# Minibinder design review: a DUF262 domain-containing protein

The target is a DUF262 domain-containing protein from a Spirochaetota bacterium.

Target sequence, possibly a single domain of the protein: MSQNKQLNRIKWKYVQKVNIPTNVKNFLWDEDTVAPLEKLILRVLQYGNFDQIKYIYSTYPEETTDIINRYSDIRRGVKFWIVYWNKLHGHKYH

Starting minibinder, 88 residues: SMLDHLKEGLRSLLENDKAFQKALKDNGVSIDDSLKKLKAARSQDDVADLLASIAAALEPTDPNVIFGVVLSVYDYGEEKQAEEEAAQ

Here is the predicted structure of the unmutated complex.
Amino acid sequence: MSQNKQLNRIKWKYVQKVNIPTNVKNFLWDEDTVAPLEKLILRVLQYGNFDQIKYIYSTYPEETTDIINRYSDIRRGVKFWIVYWNKLHGHKYH
Amino acid sequence: SMLDHLKEGLRSLLENDKAFQKALKDNGVSIDDSLKKLKAARSQDDVADLLASIAAALEPTDPNVIFGVVLSVYDYGEEKQAEEEAAQ
């Protein structure tokens, strides 16, 4: 099953619609201009490069941390970076 | 064990990955000292702490190199751990 169909069936915790940043728009091919916050974070964690993942953590540090603890299929190397940044600055990087 | 797999993955990159080796040298991180610290690691947290120290050195100038290294170490560890559990 495609990831899009699975995500549409998930009951989101972070349901508020947020504007999709231009630099990650291609990861949300099934949305127009806004997406549920949890979906946005998941897609960036799944497909993003370093700068995109750093951006999403810096913008939504608590939500990103909660999401990595709830989803077993997020790569551990990505989870490493969220844990690393939390130790360095908590939810504030720099 | 997962620890042994993480250690093998990082050791292989320190010894063999030319881009990683170049980034370490460019940023003043000794490969030999990193190998000594890795050999001394006794827990997954020790490996993560070593990776964190390397990330602090490399992230400002070579973020994509260290990003890929961290992903590769954990992907290798997960793959080998799954193989080990399947053989049991």
């Amino acid at each position: 099953m495609s990831q899009n169909k699975q995500l549409n069936r998930i009951k989101w915790k972070y349901v508020q619609k947020v504007n999709i940043p231009t630099n990650v728009k291609n990861f949300l091919w099934d949305e127009d201009t806004v997406a549920p916050l949890e979906k946005l974070i998941l897609r960036v964690l799944q497909y993003g490069n370093f700068d995109q993942i750093k951006y999403i953590y810096s913008t939504y540090p608590e939500e990103t941390t909660d999401i990595i603890n709830r989803y077993s299929d997020i790569r551990r190397g990505v989870k490493f970076w969220i844990v690393y940044w939390n130790k360095l600055h908590g939810h504030k990087y720099h | 064990s997962m620890l042994d797999h993480l250690k093998e993955g990082l050791r292989s990159l320190l010894e063999n990955d030319k881009a990683f080796q170049k980034a370490l040298k460019d940023n003043g991180v000794s490969i030999d000292d990193s190998l000594k610290k890795l050999k001394a690691a006794r827990s997954q947290d020790d490996v993560a702490d070593l990776l964190a120290s390397i990330a602090a050195a490399l992230e400002p100038t070579d973020p994509n190199v260290i990003f890929g290294v961290v992903l590769s170490v954990y992907d290798y560890g997960e793959e080998k751990q799954a193989e080990e559990e399947a053989a049991q």

None of these binders has been made or assayed, so every structure and every effect on binding is a prediction.

## Helix 4 and the target's aromatic face

The first design carries L51Y and E59Q, both in binder helix 4, and ranks far worse than its parent, the starting sequence. In the parent, Leu51 rests against the target's Phe80, while Glu59 lies along target Phe50 and forms a salt bridge with Lys54. The variant cannot be placed reliably on the target. Glutamine removes the charge and tyrosine adds bulk, and either could be responsible.

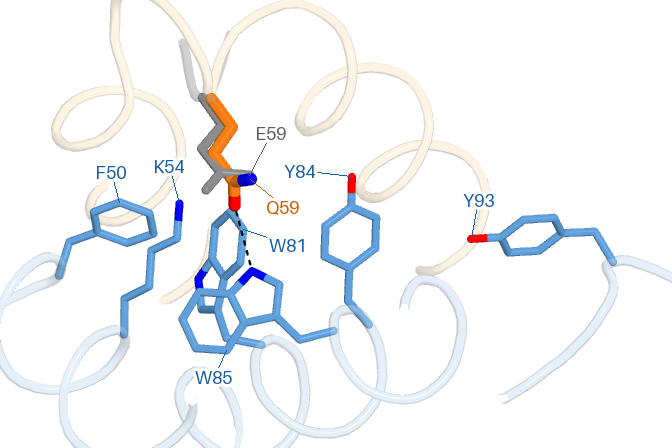
E59Q near target Phe50, Lys54 and Trp81, with the old side chain in gray, the new one in orange and target residues in blue. Only one of the repeated predictions is pictured each time, with dashes for its possible hydrogen bonds; some don't hold up in repeat predictions, and the text doesn't count them.

Pairing L51K with A55S is also expected to hurt badly. The parent's Ala55 sits against target Trp81 and Tyr84, close to where Leu51 meets target Phe80. No dependable binding mode emerges after the swaps, plausibly because a charge and a hydroxyl are costly to bury against aromatic rings. The starting sequence remains the parent.

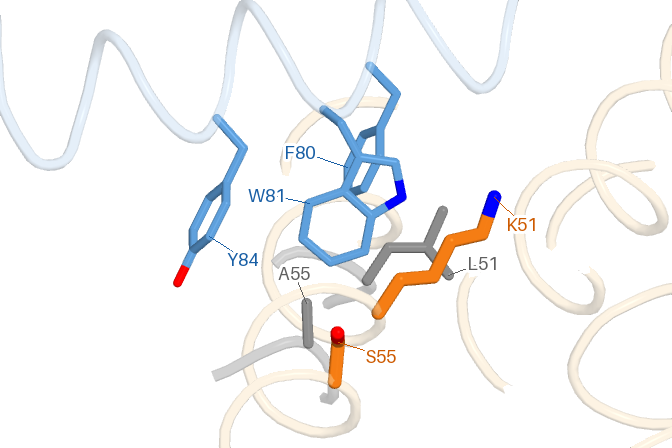
A55S and L51K beside target Phe80, Trp81 and Tyr84.

## Around target Gly77 and Phe80

With A48T and L71N, the design ranks better. Binder Ala48 only grazes target Phe80, whereas the larger threonine settles against the ring, and binder Ala55 now reaches it too. On helix 5, Leu71 lies against target Gly77 and Val78, but its replacement merely brushes those residues and Arg75. Fuller coverage of Phe80 may explain the gain, though the swaps are not tested separately. Both carry forward into the new parent.

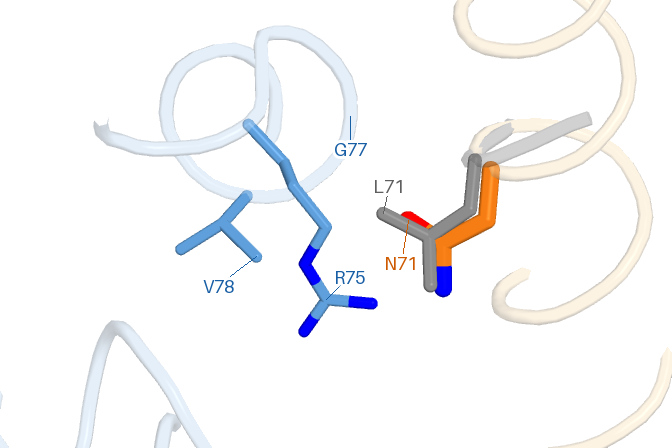
L71N next to target Arg75, Gly77 and Val78.

The next design combines the reversal T48A with A52F and ranks worse than this parent. Binder position 48 goes back to a marginal touch on target Phe80. Phe52 keeps the alanine's contacts with target Phe80 and Tyr84 and extends to Val83 and Lys87, yet the wider footprint brings no net benefit. This fits a useful role for Thr48, although the phenylalanine may have a cost of its own.

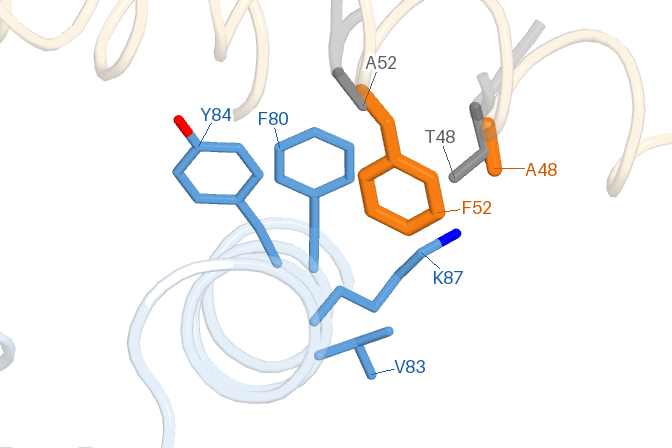
A52F and T48A with target Phe80, Val83, Tyr84 and Lys87.

V70N and Y74G, both in helix 5, are expected to hurt severely. The parent's Val70 covers target Gly77, Phe80 and Trp81, and its Tyr74 covers target Arg76, Gly77 and Phe80. Because glycine has no side chain, binder residues can lie close to the target helix here. The variant has no trustworthy bound structure, probably because making one residue polar and stripping the other of its ring dismantles this cover.

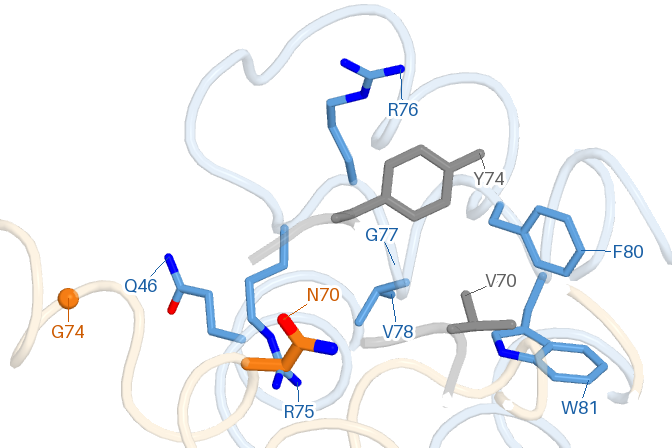
V70N and Y74G laid onto the parent's pose, near target Arg76, Gly77, Phe80 and Trp81.

## From target Lys54 across the aromatic face

A design with A56F and E59W ranks far worse. In the parent, the backbone of Ala56 hydrogen-bonds to target Tyr84, and Glu59 touches target Phe50 and Trp81 while pairing with Lys54. The new Phe56 instead leans on target Tyr84 and Leu88, and Trp59 meets target Phe50 and Lys54 without a charge to offer. Binder Phe67 also loses touch with target Asn49. The added rings seem a poor trade for the polar links they replace.

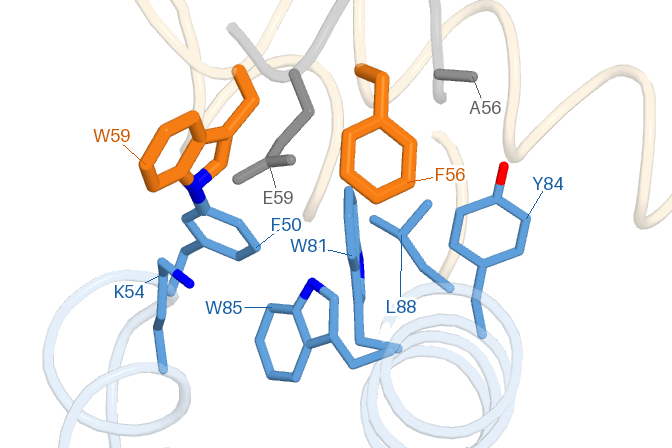
E59W and A56F among target Phe50, Lys54, Tyr84 and Leu88.

Swapping in T48I and Y74W likewise gives a much worse ranking. Binder Ile48 still meets target Phe80, and Trp74 keeps target Arg76 and Phe80 but gives up the tyrosine's contact with Gly77. Elsewhere, binder Ala52 and Ala55 come away from Phe80, and the backbone bond from Ala56 to target Tyr84 disappears. One reading is that the larger side chains prop helix 4 away from the surface.

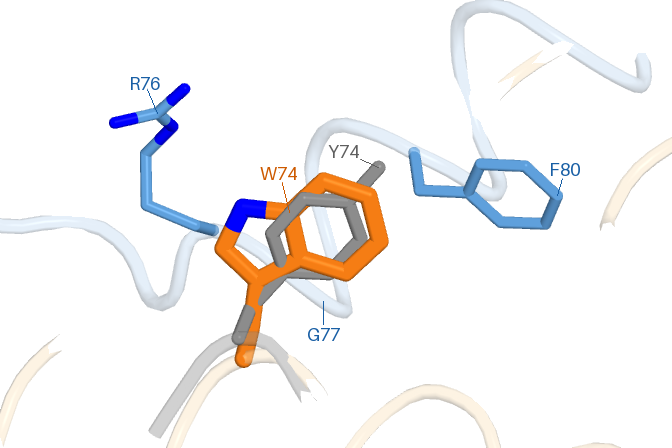
Y74W beside target Arg76, Gly77 and Phe80.

L51I together with E59D is expected to hurt greatly. Both swaps preserve chemical character, yet the modelling finds no convincing placement for the variant. Aspartate is a carbon shorter than glutamate and may struggle to reach target Lys54. Isoleucine branches nearer the backbone than leucine, which may suit both the binder helix and target Phe80 less well.

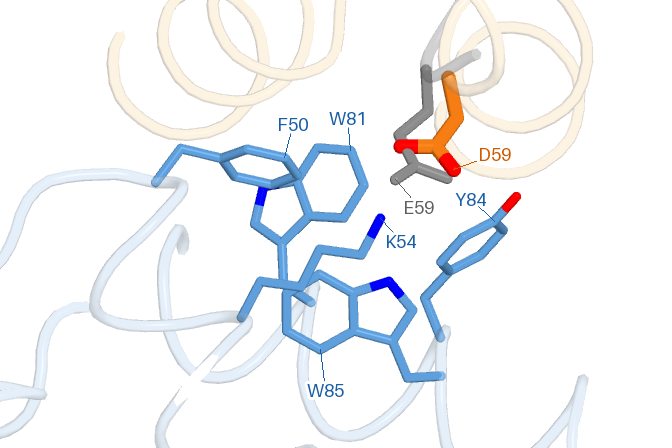
E59D laid onto the parent's pose, with target Phe50, Lys54 and Trp81.

The design bearing A55Q and E59K ranks far worse than the parent. Binder Ala55 nestles among target Phe80, Trp81 and Tyr84, where glutamine probably lacks room. Lysine at binder position 59 would also put a positive charge opposite target Lys54. Both explanations are inferred from the parent, since the variant's position on the target is uncertain.

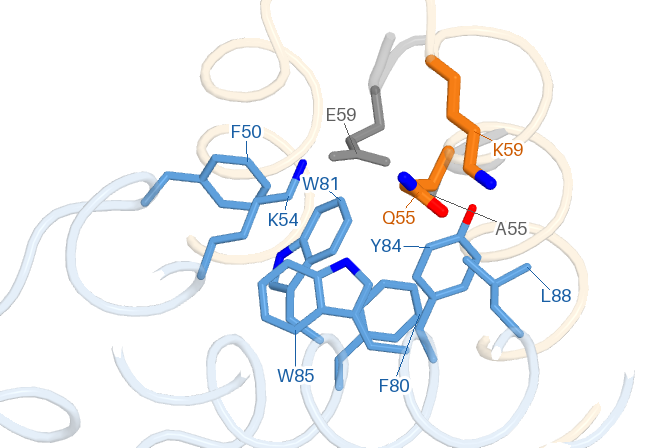
A55Q and E59K laid onto the parent's pose, near target Lys54, Phe80, Trp81 and Tyr84.

## Around target Arg76

L6E in helix 1 and E78D in helix 5 are together expected to help. Binder Leu6 hardly reaches target Arg76, and Glu78 lies against it without a salt bridge. After the swaps, Glu6 and Asp78 each form one with that arginine, and binder Met2 also comes into contact with it. In exchange, binder Gln44 loses its hydrogen bond to Arg76, and Val70 no longer touches target Trp81.

Arginine's broad, charged tip can engage carboxylates on more than one side, which plausibly outweighs these losses. Neither swap can be credited alone. This design becomes the parent, with Thr48 and Asn71 retained.

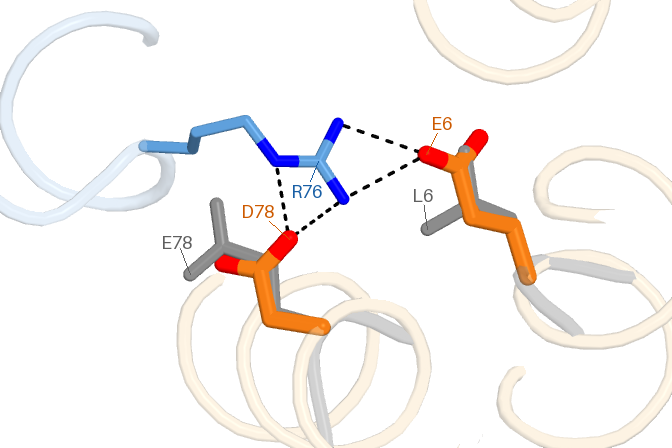
E78D and L6E around target Arg76.

## Around target Phe50, Trp81 and Tyr84

Against the updated parent, E59R with I66V ranks far worse. Binder Val66 preserves the isoleucine's contact with target Trp81. Arg59, however, abandons the glutamate's partners, target Phe50, Trp81 and Lys54, and lies against Tyr84 instead. The lost salt bridge and repulsion from Lys54 are the likelier causes, though the shorter valine may contribute.

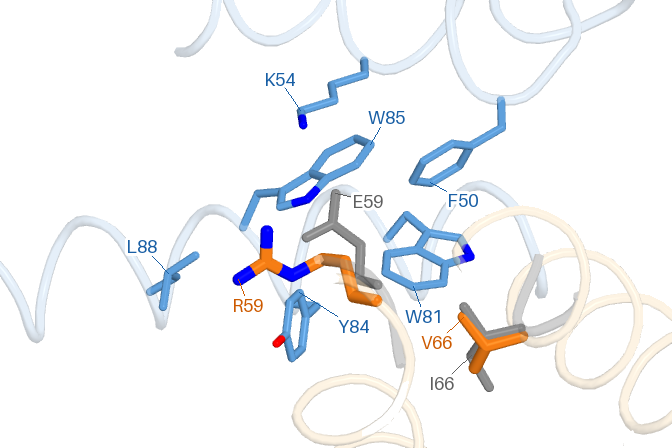
E59R and I66V with target Phe50, Lys54, Trp81 and Tyr84.

A52P and F67Y are expected to hurt a great deal. The parent's Ala52 touches target Phe80 and Tyr84, while its Phe67 fits among target Asn49, Phe50, Ile53 and Trp81. No reliable complex is predicted for the variant. Proline may distort helix 4, and the tyrosine hydroxyl may be hard to accommodate in a largely nonpolar pocket.

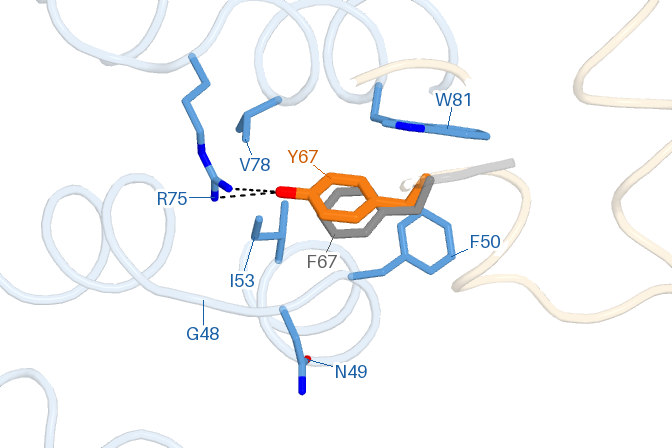
F67Y among target Asn49, Phe50, Ile53 and Trp81.

Introducing phenylalanines through E59F and V70F makes the design rank much worse, and leaves its binding mode unresolved. The first swap removes the binder's charge partner for target Lys54. The second puts a large ring where valine fits against target Gly77 and Phe80, and may hold the helices apart. An aromatic target surface does not necessarily have space for more rings.

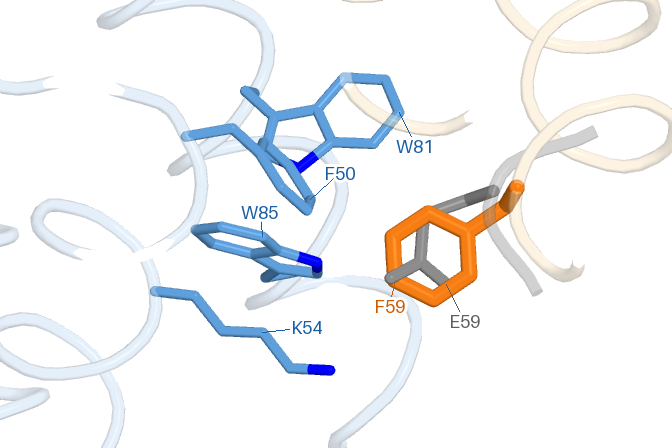
E59F near target Phe50, Lys54, Trp81 and Trp85.

The design with A52Q and A56M ranks about level with the parent. Binder Gln52 retains the contacts with target Phe80 and Tyr84 and also reaches Lys87, forming a hydrogen bond. Met56 keeps the backbone bond to target Tyr84, and binder Glu59 gains a hydrogen bond to target Trp85. Flexible side chains appear to be tolerated here, but the contacts do not explain why the extra bonds bring no gain. The parent is kept.

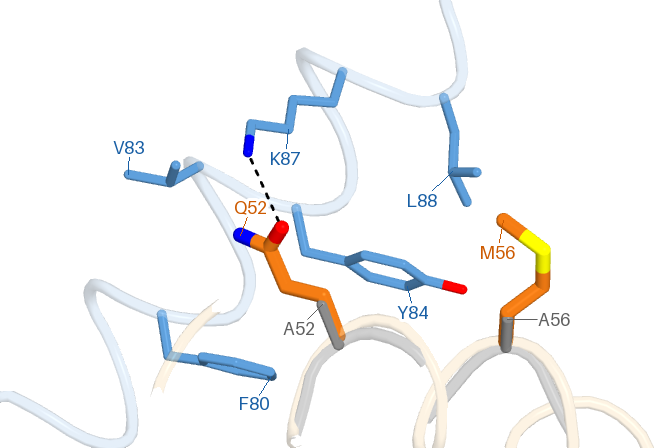
A52Q and A56M beside target Phe80, Tyr84 and Lys87.

Combining F67W with V70K is expected to hurt heavily, and the variant finds no well-defined seat on the target. Tryptophan may be too large for the space that binder Phe67 fills between target Phe50, Ile53 and Trp81. Lysine would bury a charge where binder Val70 meets target Gly77 and Phe80. A snug, nonpolar fit would also account for the earlier results at both positions.

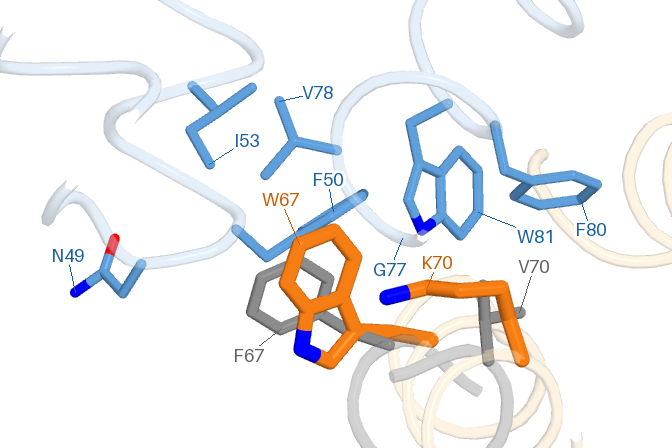
F67W and V70K with target Phe50, Ile53, Gly77, Phe80 and Trp81.

## Binder helix 3

D32A and S34T leave the ranking essentially unchanged. Neither binder position makes a lasting contact with the target before or after the swaps, which probably explains the lack of effect. They are not carried forward.

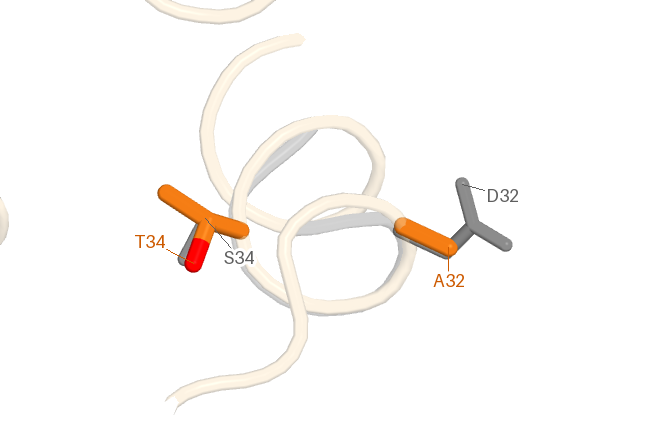
D32A and S34T, with no target residue near enough to be drawn.

## The interface as a whole

The best design overall carries L6E, A48T, L71N and E78D. It ranks far better than the starting sequence, and its interface is predicted with confidence.

Final sequence: SMLDHEKEGLRSLLENDKAFQKALKDNGVSIDDSLKKLKAARSQDDVTDLLASIAAALEPTDPNVIFGVVNSVYDYGDEKQAEEEAAQ

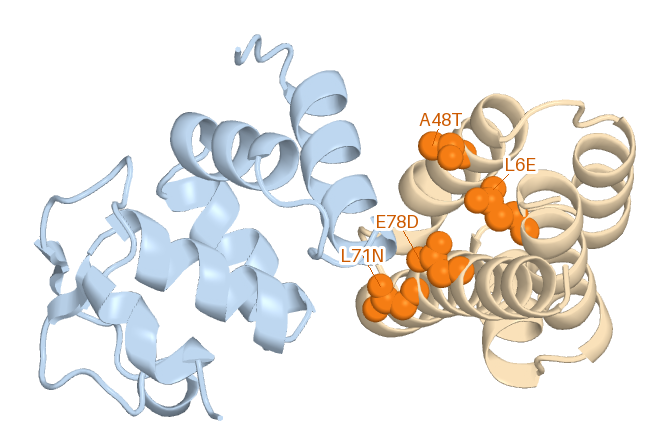
The whole final complex, with the target in pale blue, the binder in pale orange and the side chains that differ from the start as orange spheres.

The predictions favor a close, mostly nonpolar fit over the target's Phe50, Gly77, Phe80, Trp81 and Tyr84. Binder helix 4 supplies threonine at 48, leucine at 51, a small alanine at 55 and a backbone hydrogen bond at 56. Helix 5 supplies Pro63, Ile66, the ring of Phe67, a compact Val70 and Tyr74, while position 71 need not be hydrophobic. Around this core, the favored binder residues are acidic: Glu6 and Asp78 facing target Arg76, and Glu59 facing target Lys54.

Because the swaps come in pairs, preferences at single positions remain inferences. Still, every design that replaces Glu59 ranks far worse, even with aspartate. The predictions also argue against changing binder Leu51, putting polar or larger residues at 55 and 70, enlarging Phe67, removing or enlarging the ring at 74, and placing proline at 52. Positions 52 and 56 accept glutamine and methionine without a predicted benefit, whereas designs with phenylalanine at either rank worse.